Mutating a nanobody against nascent polypeptide-associated complex protein

The target was nascent polypeptide-associated complex protein, or possibly one domain of it. Its site combined a methionine-rich helical region, strands bearing both hydrophobic and acidic side chains, and nearby loops.

Target sequence: MFGGGGMNPRKMQQMMEQMGIDVDELDATEVVISLDDGTEVVFSDPDVTKMDARGQETYQVLGDPVERDAADAIEAAPADDSDDTDDDDAIPQGDVDIVVQRASVPEDEAREALEAADGDLAAAIDHVDE

The binder was a 124-residue nanobody, numbered here sequentially along its chain rather than by an antibody scheme.

Starting sequence: QVQLQESGGGLVQAGGSLRLSCAASGRTSILNWLGWFRQAPGKEREFVAAVLGILGDLYYADSVKGRFTISRDNAKNTVFLQMNSLKPEDTAVYYCAGIEVATRHKRLHITSYWGKGTQVTVSS

Backbone model:
């Protein structure tokens, strides 16, 4: 017999919750770990488990990660220096900051690119790189 | 597979001490939680103490806090329970338990692994 030794998973989870330990799955599409040397460890479509134990949160990430430079998420312009032009527009500052970071361009060029692309971040980034 | 083997149980007088050991073998890296439960005659199995995850946070039931100390030797995949100031109420079969918590294919799974248990008897 199993005099409690074969405790089913639901009862075990309930006991852990009584001890102040909550476990959940997260429906993550991506996990990115940005390292201080400028590289990223990227998990695409990973299995993620969140455990909260007395206010301490831990995340277990299972998948096949790849390493990349952070600059690979922002296509670097072939030109050596692309920050130079001042123009303002009514485009949200958050989107402008994304284009500045992604395309390595001045804020005013990012605004112009977003305006020309009707606010489409991907198109604006591609536009500036031309 | 994970296998758990307890040792160190026995008969001791009230106020005495015992040290339990649990050796884990097999795919032990899958365990998020390793620790001790106990079951006294006529009672349900209850939590005693555990070591949580790689961070090594320690958890104790209120009834044993201050008297019992759990520790882990990661190099040997062994967890210990030092039981001091034992009382007759601590008489029970002590089980080592390991718990795997993982998400596979976006679904949470909780699996428990148990030893056979070791008897601790505390006499008056």
């Amino acid at each position: 017999m199993f005099g409690g030794g074969g405790m089913n998973p639901r009862k075990m989870q309930q006991m852990m919750e009584q001890m102040g330990i909550d476990v959940d799955e997260l429906d993550a599409t991506e996990v990115v770990i940005s390292l201080d040397d400028g590289t990223e460890v990227v998990f695409s479509d990973p299995d993620v488990t969140k455990m909260d134990a007395r206010g301490q949160e831990t995340y277990q990430v299972l998948g096949d990660p790849v390493e990349r430079d952070a600059a690979d998420a922002i296509e670097a312009a072939p030109a050596d220096d692309s920050d130079d032009t001042d123009d303002d527009d009514a485009i949200p500052q958050g989107d402008v900051d994304i284009v500045v970071q992604r395309a390595s361009v001045p804020e005013d060029e990012a605004r112009e690119a977003l305006e020309a692309a009707d606010g489409d971040l991907a198109a604006a980034i591609d536009h500036v790189d031309e | 597979q994970v296998q758990l083997q307890e040792s160190g149980g026995g008969l001791v007088q009230a106020g005495g001490s015992l040290r339990l050991s649990c050796a884990a073998s097999g795919r032990t890296s899958i365990l998020n939680w390793l620790g001790w439960f106990r079951q006294a005659p006529g009672k349900e199995r209850e939590f005693v103490a555990a070591v949580l995850g790689i961070l090594g946070d320690l958890y104790y039931a209120d009834s044993v806090k201050g008297r019992f100390t759990i520790s882990r030797d990661n190099a040997k995949n062994t967890v210990f329970l030092q039981m001091n100031s034992l009382k007759p109420e601590d008489t029970a079969v002590y089980y080592c338990a390991g718990i795997e918590v993982a998400t596979r294919h976006k679904r949470l799974h909780i699996t428990s692994y148990w030893g056979k248990g070791t008897q601790v008897t505390v006499s008056s």

All structures and binding outcomes described here were predicted by computer, and none was measured. Each variant was made from the best design so far, called the parent, and compared with it.

Against the target, the V101R variant was predicted to perform far worse than the parent. In CDR3, V101 had rested against the target's V23 and M51, whereas the arginine variant could not be placed reliably. A long, charged side chain probably suited this hydrophobic spot poorly.

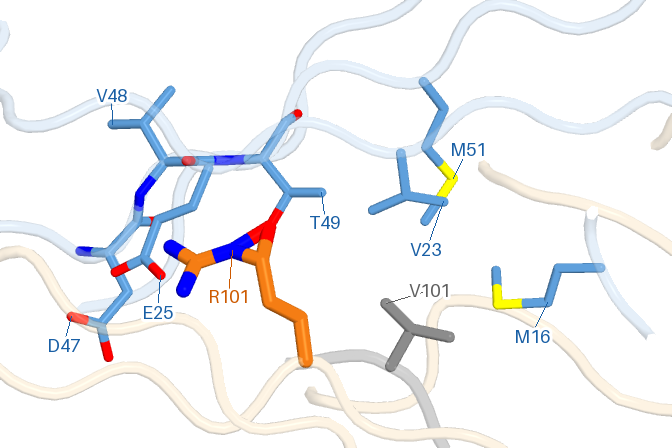
V101R near target V23 and M51, with the old side chain gray, the new one orange and target residues blue. Only one of the repeated predictions is pictured each time, with dashes for its possible hydrogen bonds; a bond that most other predictions lack is treated as absent in the text.

The predicted affinity for S112K was severely compromised. S112, in CDR3, had only grazed the target's M7 and M12, and the variant yielded no trustworthy pose. Lysine may have brought charge into a greasy region with nothing to compensate it.

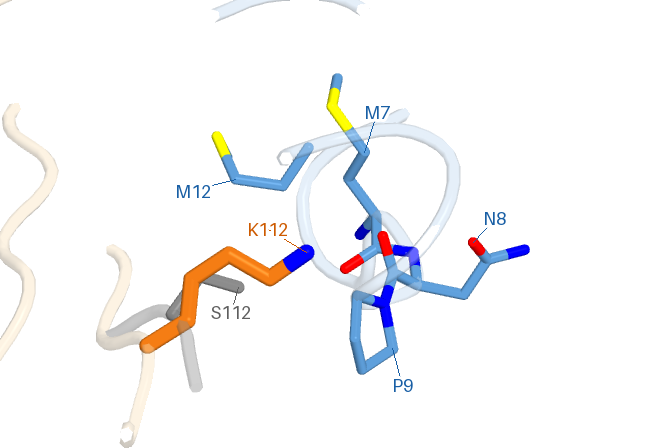
S112K, laid onto the earlier design's pose, near target M7 and M12.

With Y59F/L108F, the binder was expected to bind less avidly. Y59 in CDR2 had contacted the target's I21 and R54, while L108 in CDR3 had lain along target V23, D24 and E25. One mutation removed a hydroxyl and the other added bulk, but without a dependable pose their effects could not be separated.

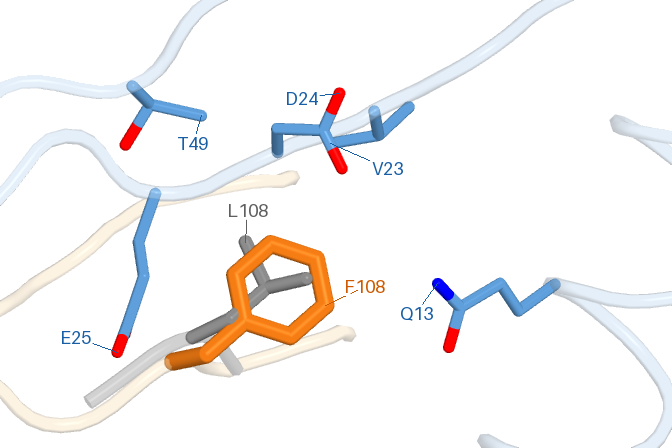
L108F beside target V23, D24 and E25.

Once T103V/S112V was introduced, the nanobody became a weaker binder in the model, with an uncertain placement. T103 in CDR3 had touched the target's E25 and D47 and hydrogen-bonded to target T49 and the V48 backbone. Valine has threonine's shape without its hydroxyl, so lost hydrogen bonding was a plausible cause, although S112V could also have contributed.

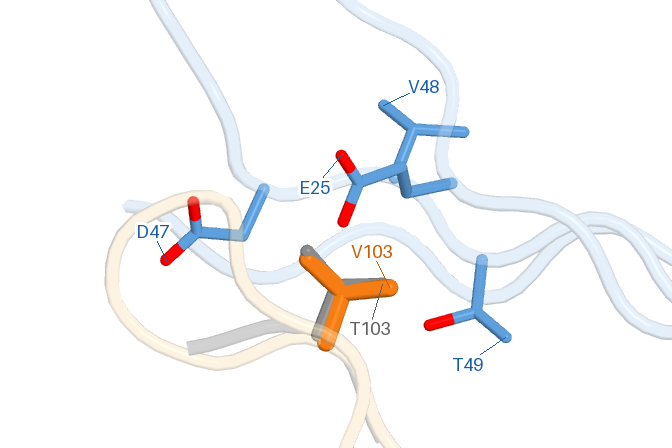
T103V among target E25, D47, V48 and T49.

The D57Y variant was predicted to outperform the parent. D57 in CDR2 had only brushed the target's Q56, but tyrosine lay against target A53, R54 and Q56. Its ring probably offered these residues a broad surface that a short carboxylate could not. Elsewhere, the binder's W33 gained target M15 and its F37 gained target M7 and M12, while its I99 lost target M16. This variant became the parent.

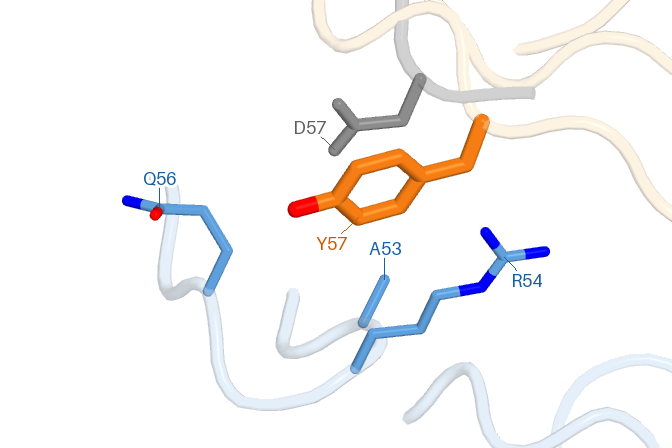
D57Y beside target A53, R54 and Q56.

For I110P, the computed affinity was compromised. I110 in CDR3 had leaned on the target's M12 and Q13, whereas proline met target P9 and R10. The binder's V101 also gained target M16 but lost target M51 and a backbone hydrogen bond to Q60. Proline's constrained backbone may have shifted the loop besides giving up the methionine contact.

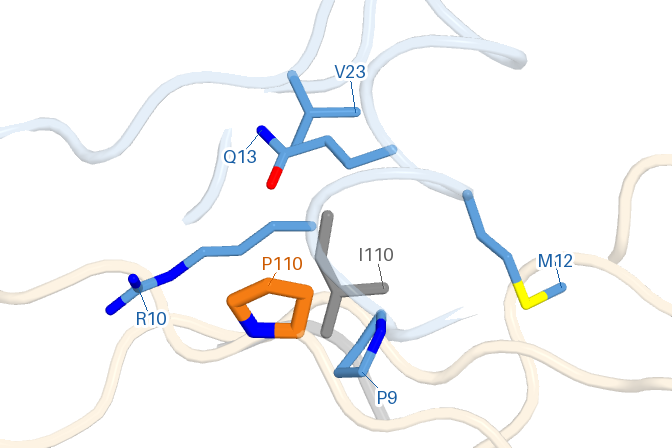
I110P near target P9, R10, M12 and Q13.

With Y57F/T103N, the model suggested less avid binding. F57 kept the tyrosine's contacts with the target's A53, R54 and Q56. N103 still hydrogen-bonded to target V48 and added a bond to the L26 backbone, but lost target D47 and the side-chain bond to T49. That pointed toward position 103, though neither mutation was tested alone.

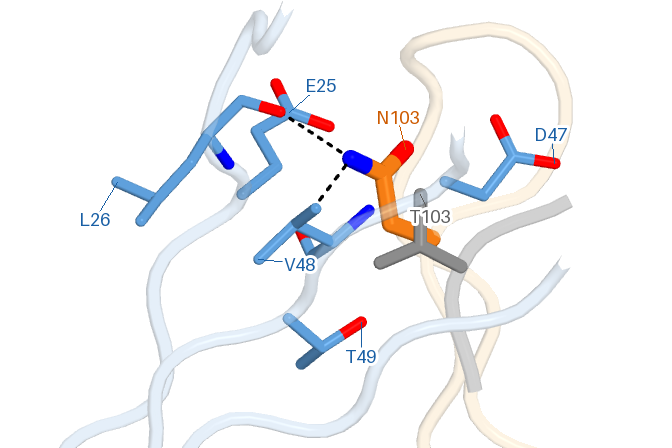
T103N among target E25, L26, D47, V48 and T49.

Introducing L108V made the nanobody a weaker predicted binder. Leucine had contacted the target's V23 and E25, and valine touched both of these as well as D24. The contacts therefore did not explain the result, though the shorter side chain may have fitted less snugly.

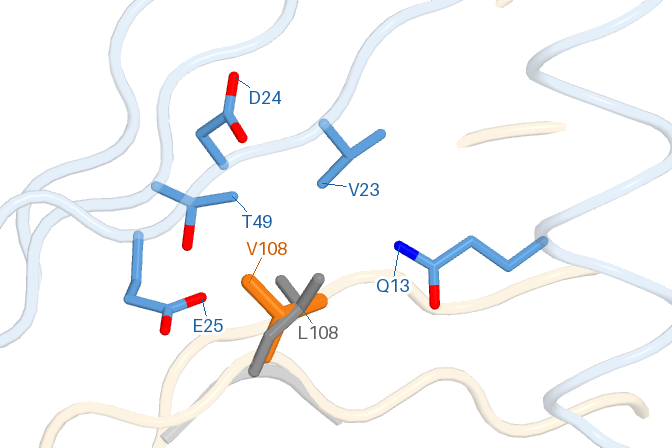
L108V beside target V23, D24 and E25.

Against the target, W33L/A102V was computed to perform better than the parent. In CDR1, W33 had rested on the target's M15, while the smaller leucine reached target M16 and I21. Position 102 in CDR3 only skimmed target T49, Q60 and L62, before and after, and the binder's framework residue R45 gained target G5. A better fit for leucine among hydrophobic side chains was plausible, but neither mutation was isolated. Both were carried into the new parent.

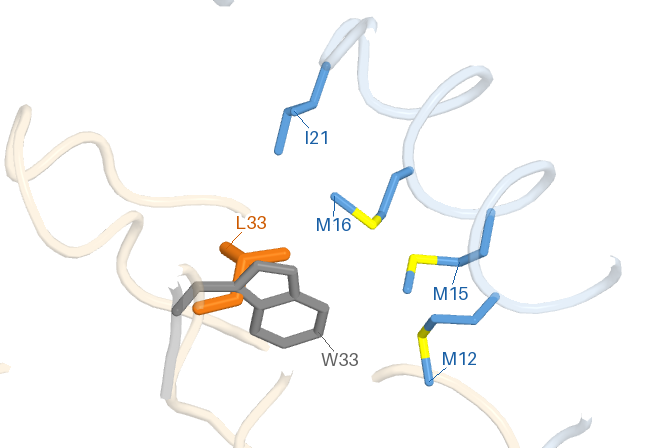
W33L among target M12, M15, M16 and I21.

The modelled affinity for L52I/R104Y fell sharply. In CDR2, L52 had contacted the target's M51, but isoleucine touched target I21 instead. In CDR3, R104 had lightly touched target D47 and L62, and tyrosine kept only the faint D47 contact. The binder's F47, L55 and Y57 also lost target M15, T58 and A53, respectively. Altered branching at 52 or lost positive charge near an aspartate could each have unsettled the interface.

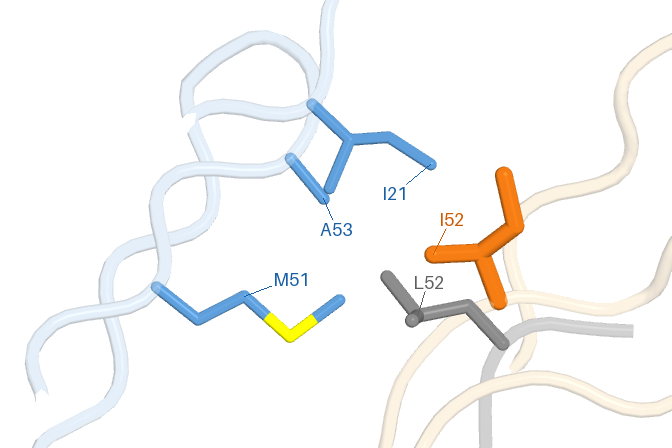
L52I near target I21, M51 and A53.

With N32W/Y57Q, the binder was expected to bind far less avidly. N32 in CDR1 had touched the target's M51, and tryptophan spread across target T49, M51 and Q60. Q57 exchanged target A53 and R54 for Q56. The binder also lost its E44 salt bridge to target K11 and its R45 contact with target G5. Losing the ring at 57 may have mattered, as may the added bulk at 32.

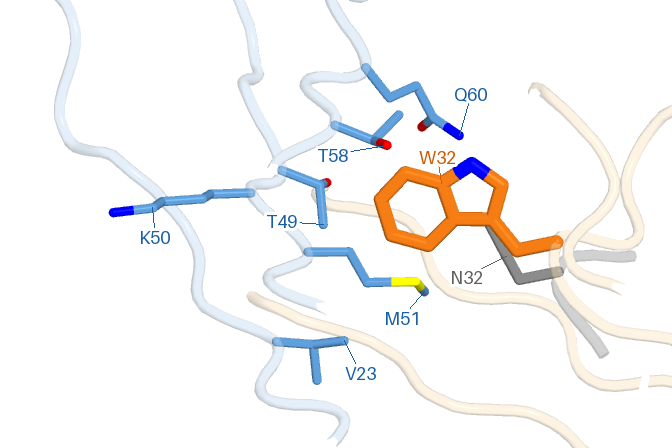
N32W near target T49, M51 and Q60.

Once I99F was introduced, the nanobody became a much weaker binder in the prediction. I99 in CDR3 had contacted the target's M12, and phenylalanine added M16. However, despite other gains, the binder's F37, R45 and Y57 lost target M12, G5 and A53, respectively. The rigid ring probably crowded the methionines and displaced its neighbors, so an extra hydrophobic contact did not mean a better fit.

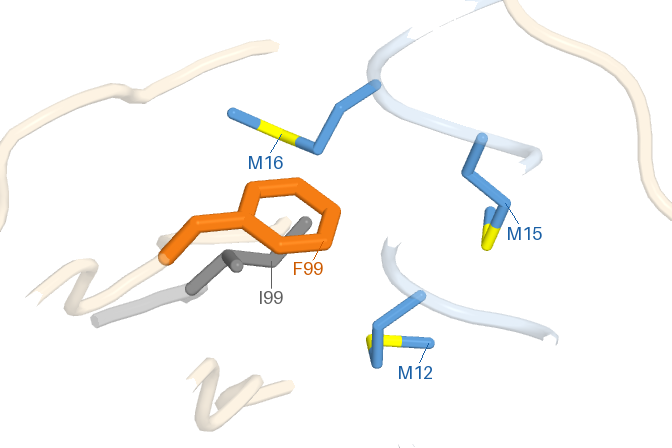
I99F beside target M12, M15 and M16.

The N32L variant was predicted to perform on par with the parent. Leucine touched the target's M51 just as asparagine had, and the binder's L55 also reached that methionine. At roughly this side-chain size, polarity seemed to matter little. The parent kept N32.

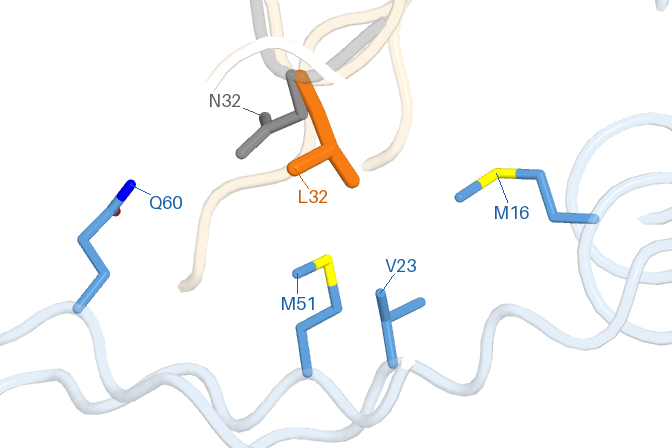
N32L near target M16, V23, M51 and Q60.

For Y57H/L108F, the predicted affinity was compromised. H57 retained the target's A53 and R54 and added a hydrogen bond to Q56. F108 retained target V23, D24 and E25 and reached Q13. Yet the binder's T103 lost its bond to the target's V48 backbone. The larger residue at 108 may have nudged CDR3, although the histidine could not be ruled out.

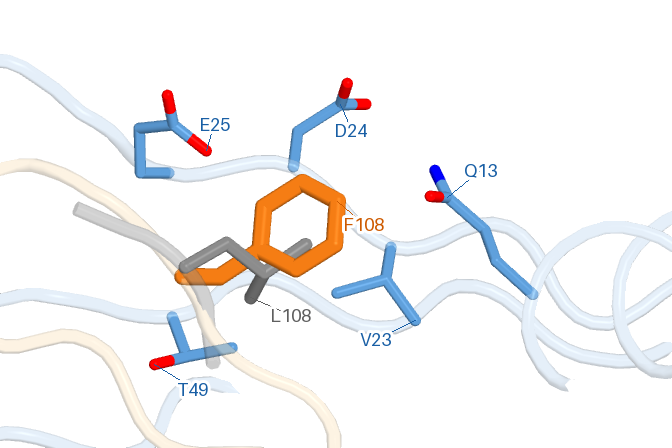
L108F beside target Q13, V23, D24 and E25.

With L58I/S112I, the binder was expected to bind about as before. Position 58 in CDR2 kept its hydrogen bond to the target's R54, which was made through the binder's backbone and so needed no particular side chain. I112 settled against target M7, N8 and M12, where serine had hardly made contact. The added contacts brought no net gain, and neither mutation was kept.

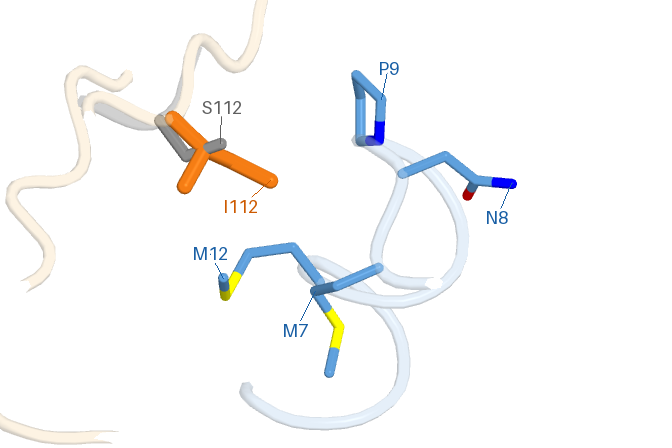
S112I near target M7, N8, P9 and M12.

When L108V was introduced into the current parent, the nanobody again became a weaker predicted binder. Both side chains touched the target's V23, D24 and E25, but the binder's L52 lost target M51 and its T103 lost the bond to the target's V48 backbone. Leucine's length may have helped hold CDR3 in register along the strand.

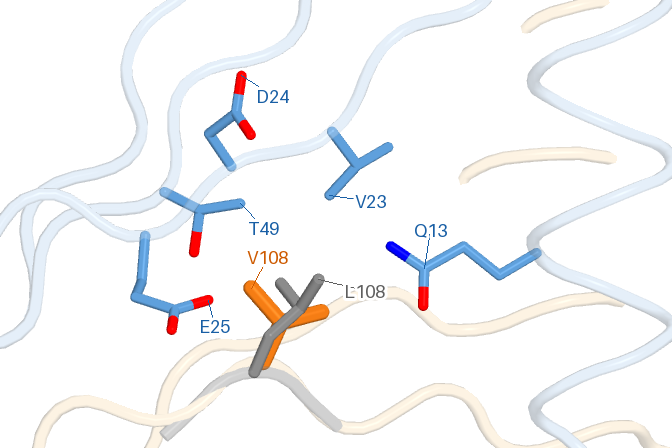
L108V near target Q13, V23, D24, E25 and T49.

Against the target, Y59D/S112T was modelled to perform far worse than the parent. Y59 had covered the target's M19, I21 and R54, whereas aspartate kept only R54, through a salt bridge. T112 contacted target M12, and the binder's R45 lost target G5. The charge pair probably could not replace the ring's hydrophobic contacts, though S112T shared the variant.

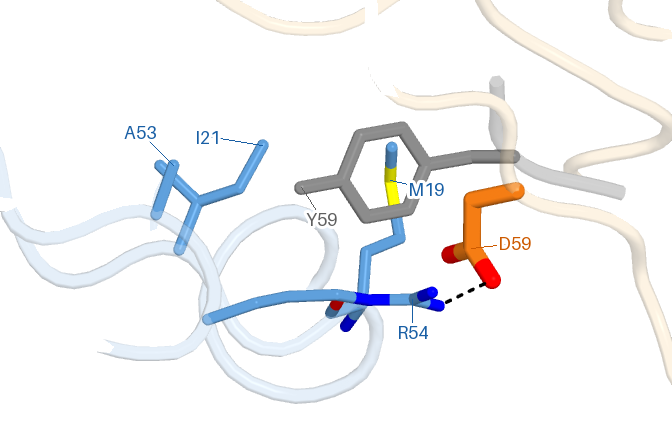
Y59D near target M19, I21 and R54.

The computed affinity for Y59G was compromised. Glycine held none of the tyrosine's contacts, and the binder's L58 lost its backbone bond to the target's R54. The binder's Y57 picked up target M19 and I21, including a hydrogen bond to the M19 backbone, but apparently compensated only in part. This single mutation supported a real role for the side chain at 59.

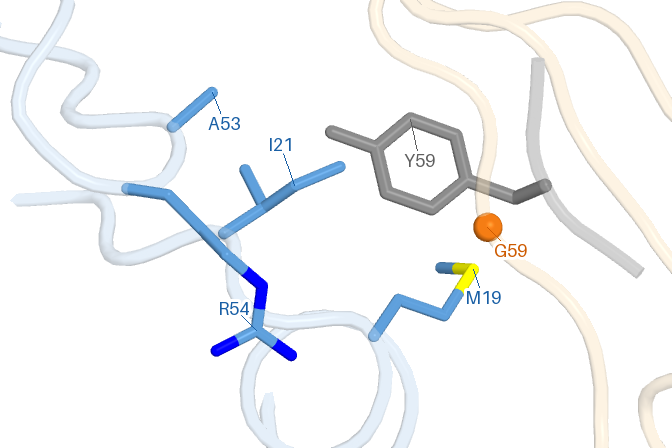
Y59G near target M19, I21, A53 and R54.

The best design overall carried W33L/D57Y/A102V. It was predicted to bind far better than the starting nanobody, although its modelled interface was only moderately confident.

Final sequence: QVQLQESGGGLVQAGGSLRLSCAASGRTSILNLLGWFRQAPGKEREFVAAVLGILGYLYYADSVKGRFTISRDNAKNTVFLQMNSLKPEDTAVYYCAGIEVVTRHKRLHITSYWGKGTQVTVSS

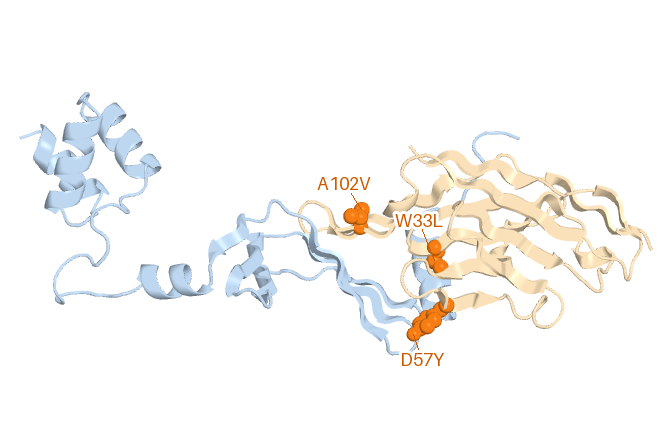
The final complex, with the target pale blue, the binder pale orange and side chains that differ from the start as orange spheres.

Taken together, the predictions favored well-fitted hydrophobic side chains over the target's methionine-rich region. The binder's L33, F37, F47, I99 and I110 covered target M12, M15, M16 and M19, while its V101 and L108 met target V23 and its L52 met target M51. In CDR2, they favored tyrosine at 57 against target A53 and R54, and tyrosine at 59 across target M19, I21 and R54.

Along the target's strand edge and acidic loop, the favored design kept polar partners. The binder's T103 hydrogen-bonded to target V48 and T49, and the backbones of its H105 and K106 bonded to target D47. Salt bridges joined binder K106 to target D45 and binder E44 to target K11, though binder positions 44, 105 and 106 were never varied.

The predictions disfavored long, positively charged side chains at binder positions 101 and 112, an aromatic ring at 99, proline at 110, shortening L108 and removing the side chain at 59. Replacing T103 also looked unfavorable, but only in paired mutations. Throughout, added contacts were a poor guide by themselves, and a new side chain had to be judged by what its neighbors lost as well.